Our target is a fimbrial protein from Enterobacterales, a component of the hair-like fibres on bacterial surfaces. Its site is a long, largely hydrophobic groove between two strands, with loops at one end.

The target sequence: MAQYNSYYLVFISAMLLSSGNVQAITGIPVGSAHTTNFIATITDGSCTLDYSSKELVFMPRIAADFSPGKTVEIQPIVANVSCTYAATPQVMITGTTPYASNTRIFLDNDVGNNGVGFMIQPATSAAARDTPPPLSDFYARGLTGKAIENGKTMALLPLNASNNFTERQVLWVGLVGMTDSSNIIPGVFQARLTITGIIP

The starting design, an 82-residue minibinder: MEKLDIIIVGPPFLFIKNKKDLEIATKILELIHEENKDLSLAEIYEKTKDASADDDYVDIIFKDGSTVRAEKDDPGKLYYNN

Co-folded model of the target and the binder:
Amino acid sequence: MAQYNSYYLVFISAMLLSSGNVQAITGIPVGSAHTTNFIATITDGSCTLDYSSKELVFMPRIAADFSPGKTVEIQPIVANVSCTYAATPQVMITGTTPYASNTRIFLDNDVGNNGVGFMIQPATSAAARDTPPPLSDFYARGLTGKAIENGKTMALLPLNASNNFTERQVLWVGLVGMTDSSNIIPGVFQARLTITGIIP
Amino acid sequence: MEKLDIIIVGPPFLFIKNKKDLEIATKILELIHEENKDLSLAEIYEKTKDASADDDYVDIIFKDGSTVRAEKDDPGKLYYNN
Repeated sequence: MAQYNSYYLVFISAMLLSSGNVQAITGIPVGSAHTTNFIATITDGSCTLDYSSKELVFMPRIAADFSPGKTVEIQPIVANVSCTYAATPQVMITGTTPYASNTRIFLDNDVGNNGVGFMIQPATSAAARDTPPPLSDFYARGLTGKAIENGKTMALLPLNASNNFTERQVLWVGLVGMTDSSNIIPGVFQARLTITGIIP
Repeated sequence: MEKLDIIIVGPPFLFIKNKKDLEIATKILELIHEENKDLSLAEIYEKTKDASADDDYVDIIFKDGSTVRAEKDDPGKLYYNN
């Protein structure tokens, strides 16, 4: 069987041409889907924030992987923060939290509540920054106050003389089950998060 | 105060019964990404509708109706069908 028929070559070629447009678009506003966004923040000319990526992509799963409160995968968002002065940075995350009375589980709601979602926990120590939380523990500890609530701030690791006012901050993002596997609705899903860094 | 929009892309939940077939479906998507490096894996996921498997094949089904197939015995070789 031929691997590359002419219809797929046209499809692939059209996508390659589209990808060229993505790469050729310089100066496009921050937050477009194809930008690499390192936002250098100068709050008063003395601090910078530098994020490692604008996308996290989780592995394909089947509904049987999930059950209520089960975390199946954890990935980091890394932000490097540097200032000329001592400060404790804060983070606020806003997005869609469609599960009633649960503002810690993010999921875009354009395809309905499919029975999964994303929980975000900042690392609050150097050890917690370097090693992801255990899968078995992530969700339950998030509910005790370690997970970010939609629209509420949480403190990150402090900047001071001992770290030369520079610190790698990590937000651990876990993919969690919210319902029995039999009630999970297959399909592609996402969460668009707005992450606001605040340096007093 | 600075804001950054981050997209967290969940994988396609595939109508596939077992983990071995899921691994092949994942490989198909990764091979497509290798052949289309101007696209992110997230963009390829966004174009994906579903996957299916039988005794011999795993298919990825895209939203435009096109498919990409691998044989379970040789999953590194992709067949593009319209």

Every structure and binding effect I describe was computed, not measured. The binder laid its first strand in the groove, hydrogen-bonding to both edges, with two helices alongside. Among the residues I mention, those below 50 are the binder's and those above are the target's.

We began with Ile6→Trp, where the strand's isoleucine touched target Lys54, Ile77 and Ile195. So, variant versus start: predicted binding was about the same, and the start remained our parent, the best design so far. Tryptophan added Ser53 and Glu55 as the pose shifted, suggesting that bulk was accommodated without benefit.

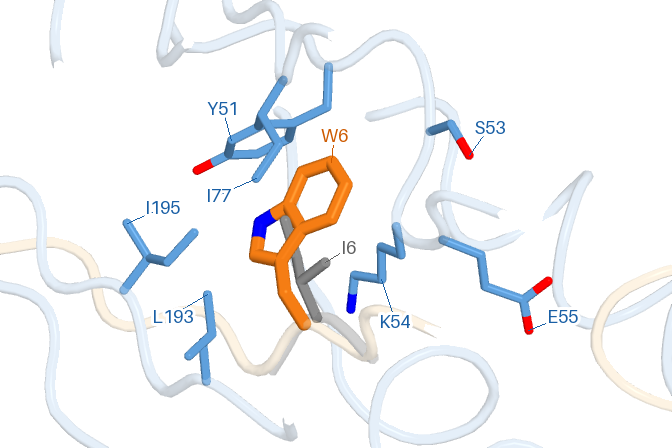
Ile6→Trp near Lys54, Ile77 and Ile195, with the old side chain gray, the new orange and target residues blue. In every panel, a dashed line is a polar contact in that particular model; the discussion ignores those that don't recur across predictions.

Next came Phe13→Ser and Asp38→Leu, both in loops. Phe13 sat in a target pocket including Phe66, Val116, Ile184 and Phe189; Asp38 had no lasting contact. The way I see it, the pair was a non-event for predicted binding. The pose moved, Ser13 only grazed Arg61, and Leu38 stayed unengaged. The contacts don't explain why losing the ring cost so little.

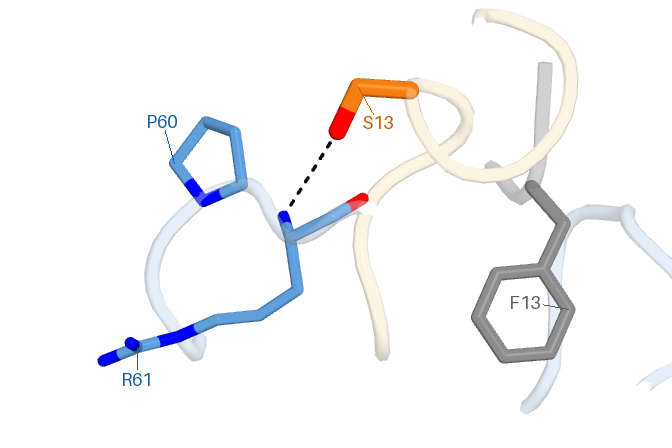
Phe13→Ser near target Pro60 and Arg61, with the old binder laid onto the new pose.

Ile7→Phe and Val9→Ile changed two residues whose backbones paired with target Lys54, Leu56 and Phe58; Ile7 also touched Arg192. My comment here: they seemed not to matter for modelled binding. Phe7 added Gln190, and the backbone bonds, perhaps these positions' main contribution, survived.

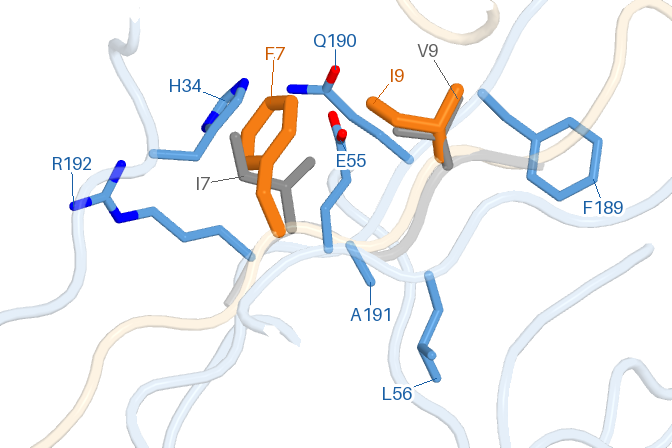
Ile7→Phe and Val9→Ile near target Leu56, Gln190 and Arg192.

The following round paired the loop substitutions Pro12→Ile and Asn36→Asp. Pro12 touched only target Val188, and Asn36 nothing consistently. With both adopted, the binder was predicted to bind far more tightly, and it became the parent. In a shifted pose, Ile12 occupied the pocket Phe13 had used and bonded through its backbone to Gly187, while Pro11 gained a backbone bond to Arg61. Asp36 stayed unengaged. Isoleucine offers a branched hydrophobic group and the backbone NH that proline lacks, so I suspect it was responsible, though it was not tested alone.

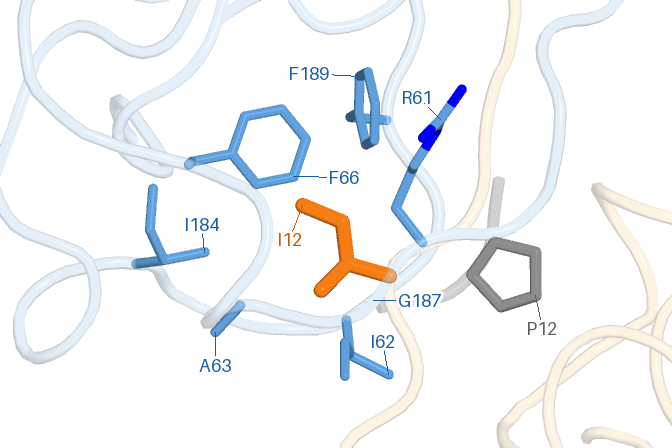
Pro12→Ile among target Arg61, Phe66, Ile184 and Phe189.

Then came Ile7→Leu, beside target Arg192, and Ile16→Leu, in a loop against target Ile62. Predicted affinity worsened sharply. Leu7 kept its backbone bonds and added Gln190, while Leu16 nearly let go of Ile62. The altered branching may have loosened that loop's packing, but the two effects can't be separated.

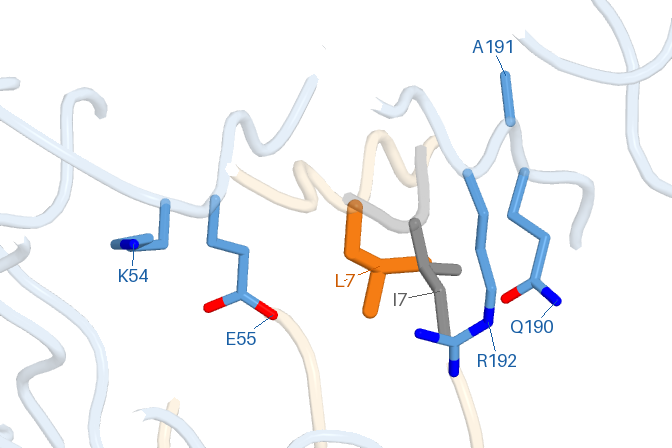
Ile7→Leu near target Glu55, Gln190 and Arg192.

Ile12→Lys changed the residue lying against target Phe66, Val116 and Phe189. So, against the parent, this variant was expected to bind far more weakly. No reliable pose emerged, plausibly because burying a charge among hydrophobic side chains is costly.

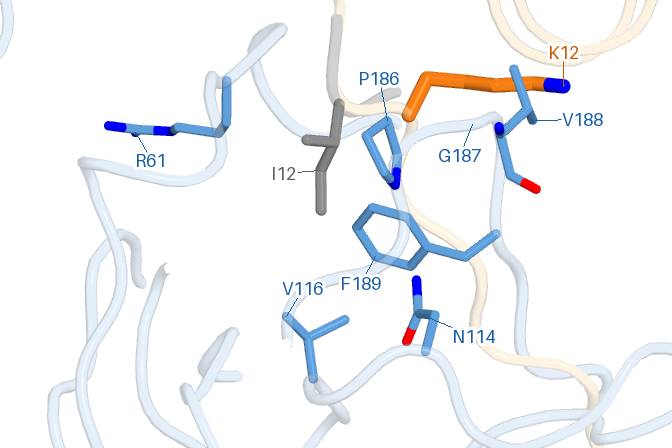
Ile12→Lys laid onto the parent's pose, near target Arg61, Val116 and Phe189.

Val9→Glu came with Ile16→Met. The valine touched target Val57 and Gln190, the isoleucine Ile62. As I read the prediction, this was a large loss for binding. The binder could not be placed with confidence. Glutamate, charged and less suited to strands, may have disturbed the pairing, though methionine could share the blame.

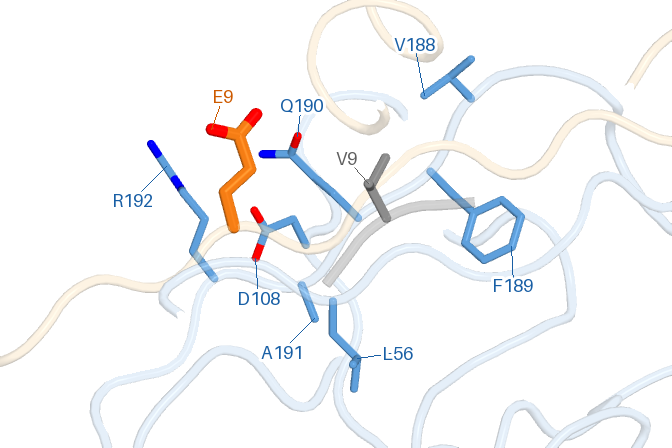
Val9→Glu laid onto the parent's pose, near target Leu56 and Gln190.

Next were Gly10→Asp and Glu23→Arg. The glycine's backbone bonded to target Phe189; Glu23, in the first helix, had no regular partner. Together they seemed to hurt computed binding. Asp10 kept the bond and met Phe58, Arg23 stayed unengaged, and Ile6 and Val9 lost touch with Leu193 and Gln190, respectively. Perhaps a carboxylate pressed against an aromatic ring unsettled the strand.

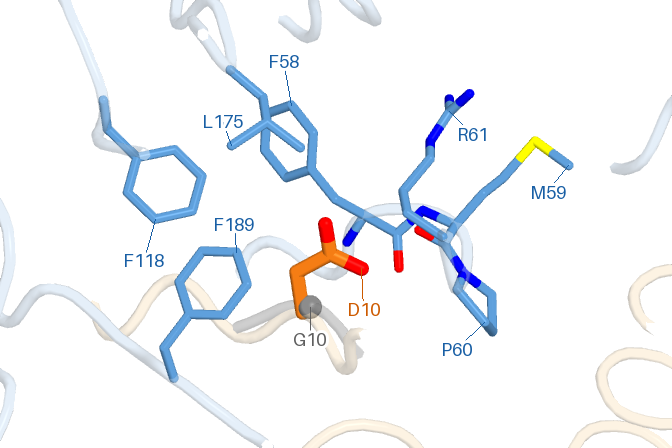
Gly10→Asp near target Phe58, Phe118 and Phe189.

Glu46→Leu altered a second-helix residue that just brushed target Val188 and Gln190. With it in place, the binder was predicted to hold more tightly, giving a new parent. Leu46 settled against Gln190, which Val9 released. An uncharged side chain probably suited this rim of the groove better.

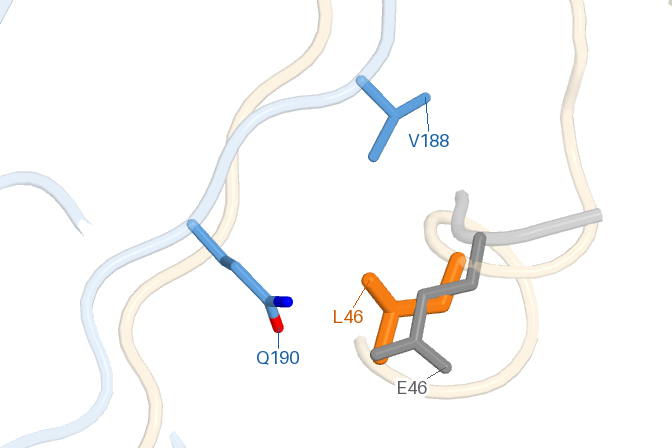
Glu46→Leu beside target Val188 and Gln190.

We turn to Ile12→Met and Phe13→Met. Ile12 filled the pocket, while Phe13 now lay on target Pro60 and bonded to Arg61's backbone. Modelled affinity fell steeply. The pose shifted, leaving Met12 outside the pocket on Val188 and Met13 scarcely in contact. Flexible methionines may have anchored the loop poorly despite being hydrophobic.

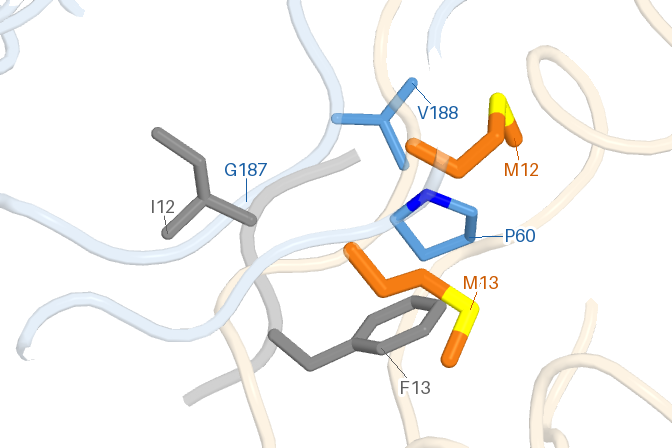
Ile12→Met and Phe13→Met near target Pro60, Gly187 and Val188, with the old binder laid onto the new pose.

Ile6→His arrived with Leu22→Tyr. Ile6 lay against target Ile77, Leu193 and Ile195, and Leu22, in the first helix, against Pro60, Arg61 and Ile62. So, variant versus parent: far weaker predicted binding. There was no trustworthy pose to inspect; a polar histidine in the groove or an oversized tyrosine could each be responsible.

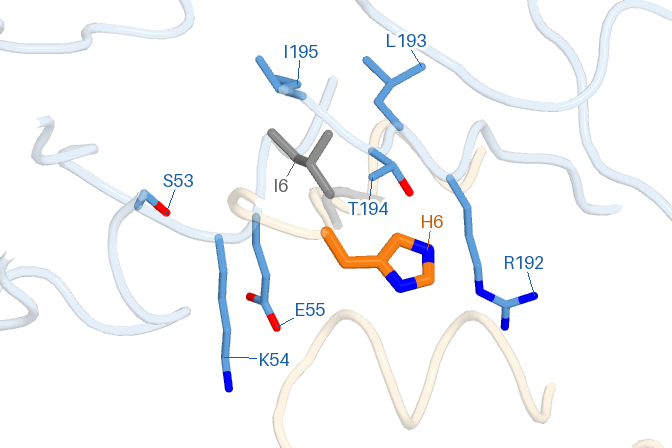
Ile6→His near target Lys54, Leu193 and Ile195.

Lys37→Gly changed a loop residue with no persistent target contact. To my eye, the prediction showed a loss for binding. Glycine made no contact either, so the interface offers no explanation, though a floppier loop is possible.

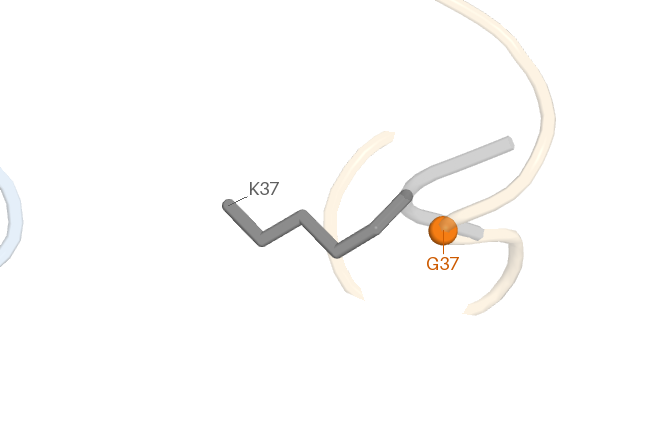
Lys37→Gly, with no target residue close enough to draw.

Pro11→Ile came at the strand's end, where proline touched target Pro60 and bonded to Arg61's backbone. My note on this one: it seemed to help predicted binding greatly, and it was carried forward. Ile11 kept both interactions and reached Val188, while binder Tyr45 gained a hydrogen bond to Phe58's backbone. A strand-favoring residue spanning both sides of the groove likely explains the gain.

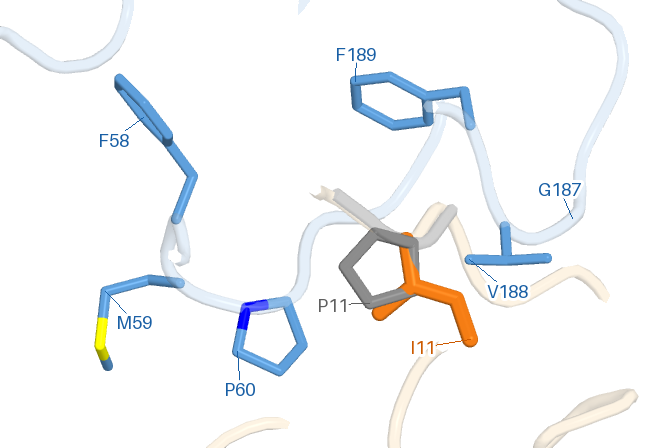
Pro11→Ile near target Phe58, Pro60 and Val188.

Leu22→Ala shortened the helix residue covering target Pro60, Arg61 and Ile62. With alanine there, the binder was expected to bind more loosely. Those contacts vanished, and a new bond from Ala42's backbone to target Glu55 apparently could not compensate. Alanine was probably too short to reach.

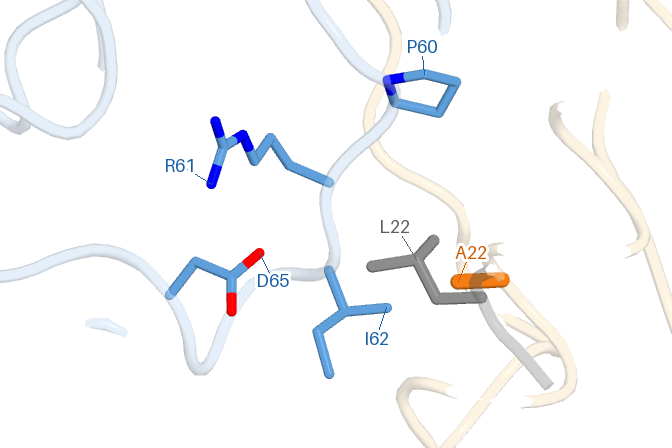
Leu22→Ala near target Pro60, Arg61 and Ile62.

Ile7→Asn replaced a side chain now touching target Glu55, Gln190 and Arg192. Predicted affinity was roughly maintained. Asn7 kept the backbone pairing and hydrogen-bonded to Gln190, perhaps a fair trade for packing in these polar surroundings.

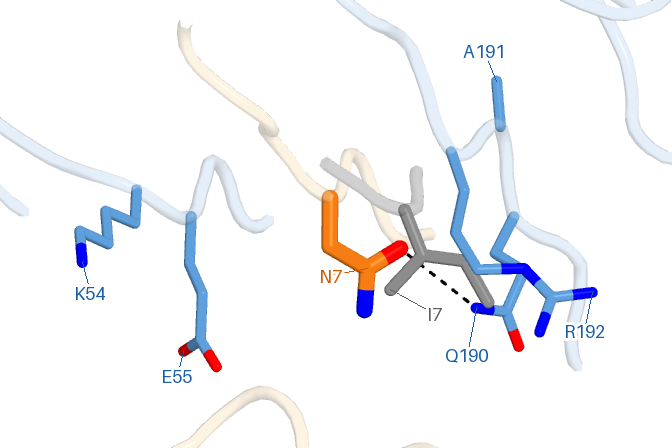
Ile7→Asn near target Glu55, Gln190 and Arg192.

Another round combined Asp5→Glu and Ile11→Val. Asp5 hydrogen-bonded to target Thr194, and Ile11 bridged Pro60 and Val188. So, variant and parent were modelled to bind about equally. Glu5 lost the hydrogen bond, while Val11 kept the bridge, suggesting that a smaller branched residue sufficed.

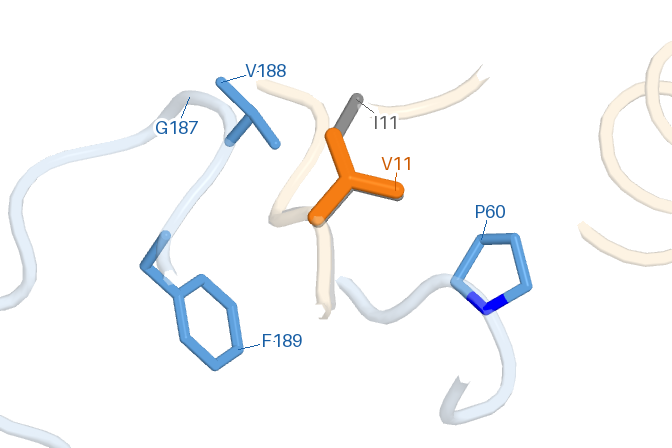
Ile11→Val near target Pro60 and Val188.

Ile8→Leu came with Leu46→Phe. Ile8 sat among target Leu56, Phe58, Phe118, Val173 and Leu193; Leu46 by now only skimmed Val188 and Gln190. I'd call the pair a non-event for computed binding. As the pose shifted, Leu8 exchanged Phe58 for Ala191, and Phe46 rested on Val188 and Gln190. Both stayed hydrophobic, which may explain the tolerance.

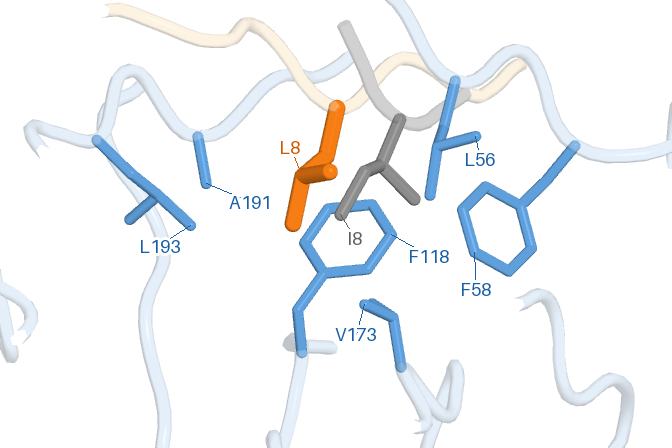
Ile8→Leu among target Leu56, Phe118, Val173 and Ala191.

Ile7→Met revisited the position beside target Glu55, Gln190 and Arg192. It seemed not to matter for predicted binding. Methionine kept the backbone bonds but leaned only on Arg192, again suggesting that this side chain's packing counted for little.

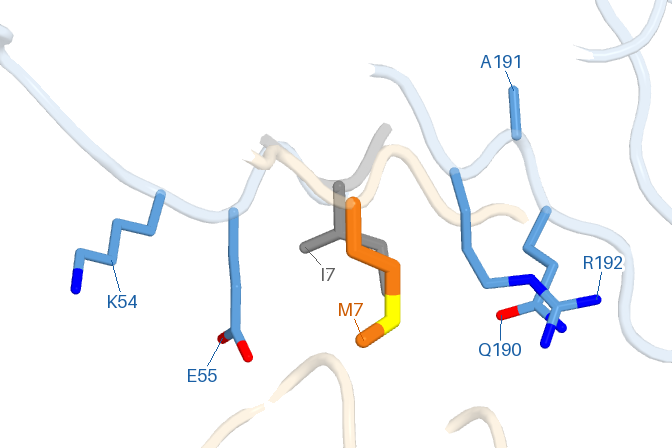
Ile7→Met near target Glu55, Gln190 and Arg192.

The best design therefore carried Pro11→Ile, Pro12→Ile, Asn36→Asp and Glu46→Leu. It was predicted to bind far better than the start, with a confidently modelled interface.

Its sequence: MEKLDIIIVGIIFLFIKNKKDLEIATKILELIHEEDKDLSLAEIYLKTKDASADDDYVDIIFKDGSTVRAEKDDPGKLYYNN

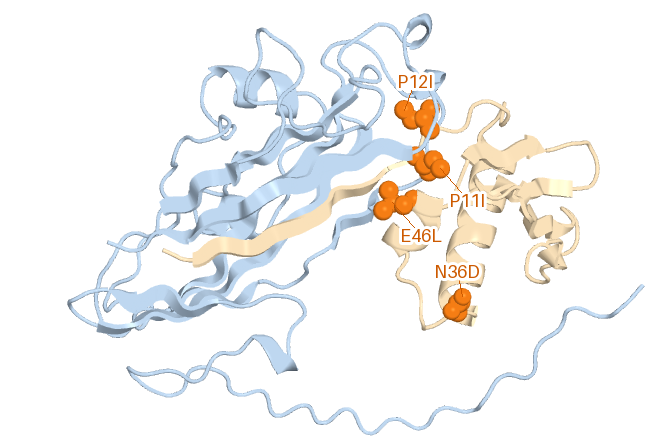
The final complex, target pale blue and binder pale orange, with side chains that differ from the start as orange spheres.

So what does this target want? The predictions favored a strand hydrogen-bonded along both edges of the groove, with hydrophobic side chains at binder positions 6 and 8 and glycine retained at 10. Above all, they favored branched hydrophobic residues in place of the two prolines: isoleucine or valine at 11, bridging target Pro60 and Val188, and isoleucine at 12, in the pocket around Phe66 and Phe189. On the helices, they preferred leucine at 22 and a hydrophobic residue at 46. Position 7 accepted varied side chains, although leucine there belonged to a losing pair.

The predictions argued against lysine at 12, alanine at 22 and glycine at 37. Less certainly, since these came in pairs, they also discouraged charged or polar residues at 6, 9 and 10, methionines at 12 and 13, and replacing Ile16.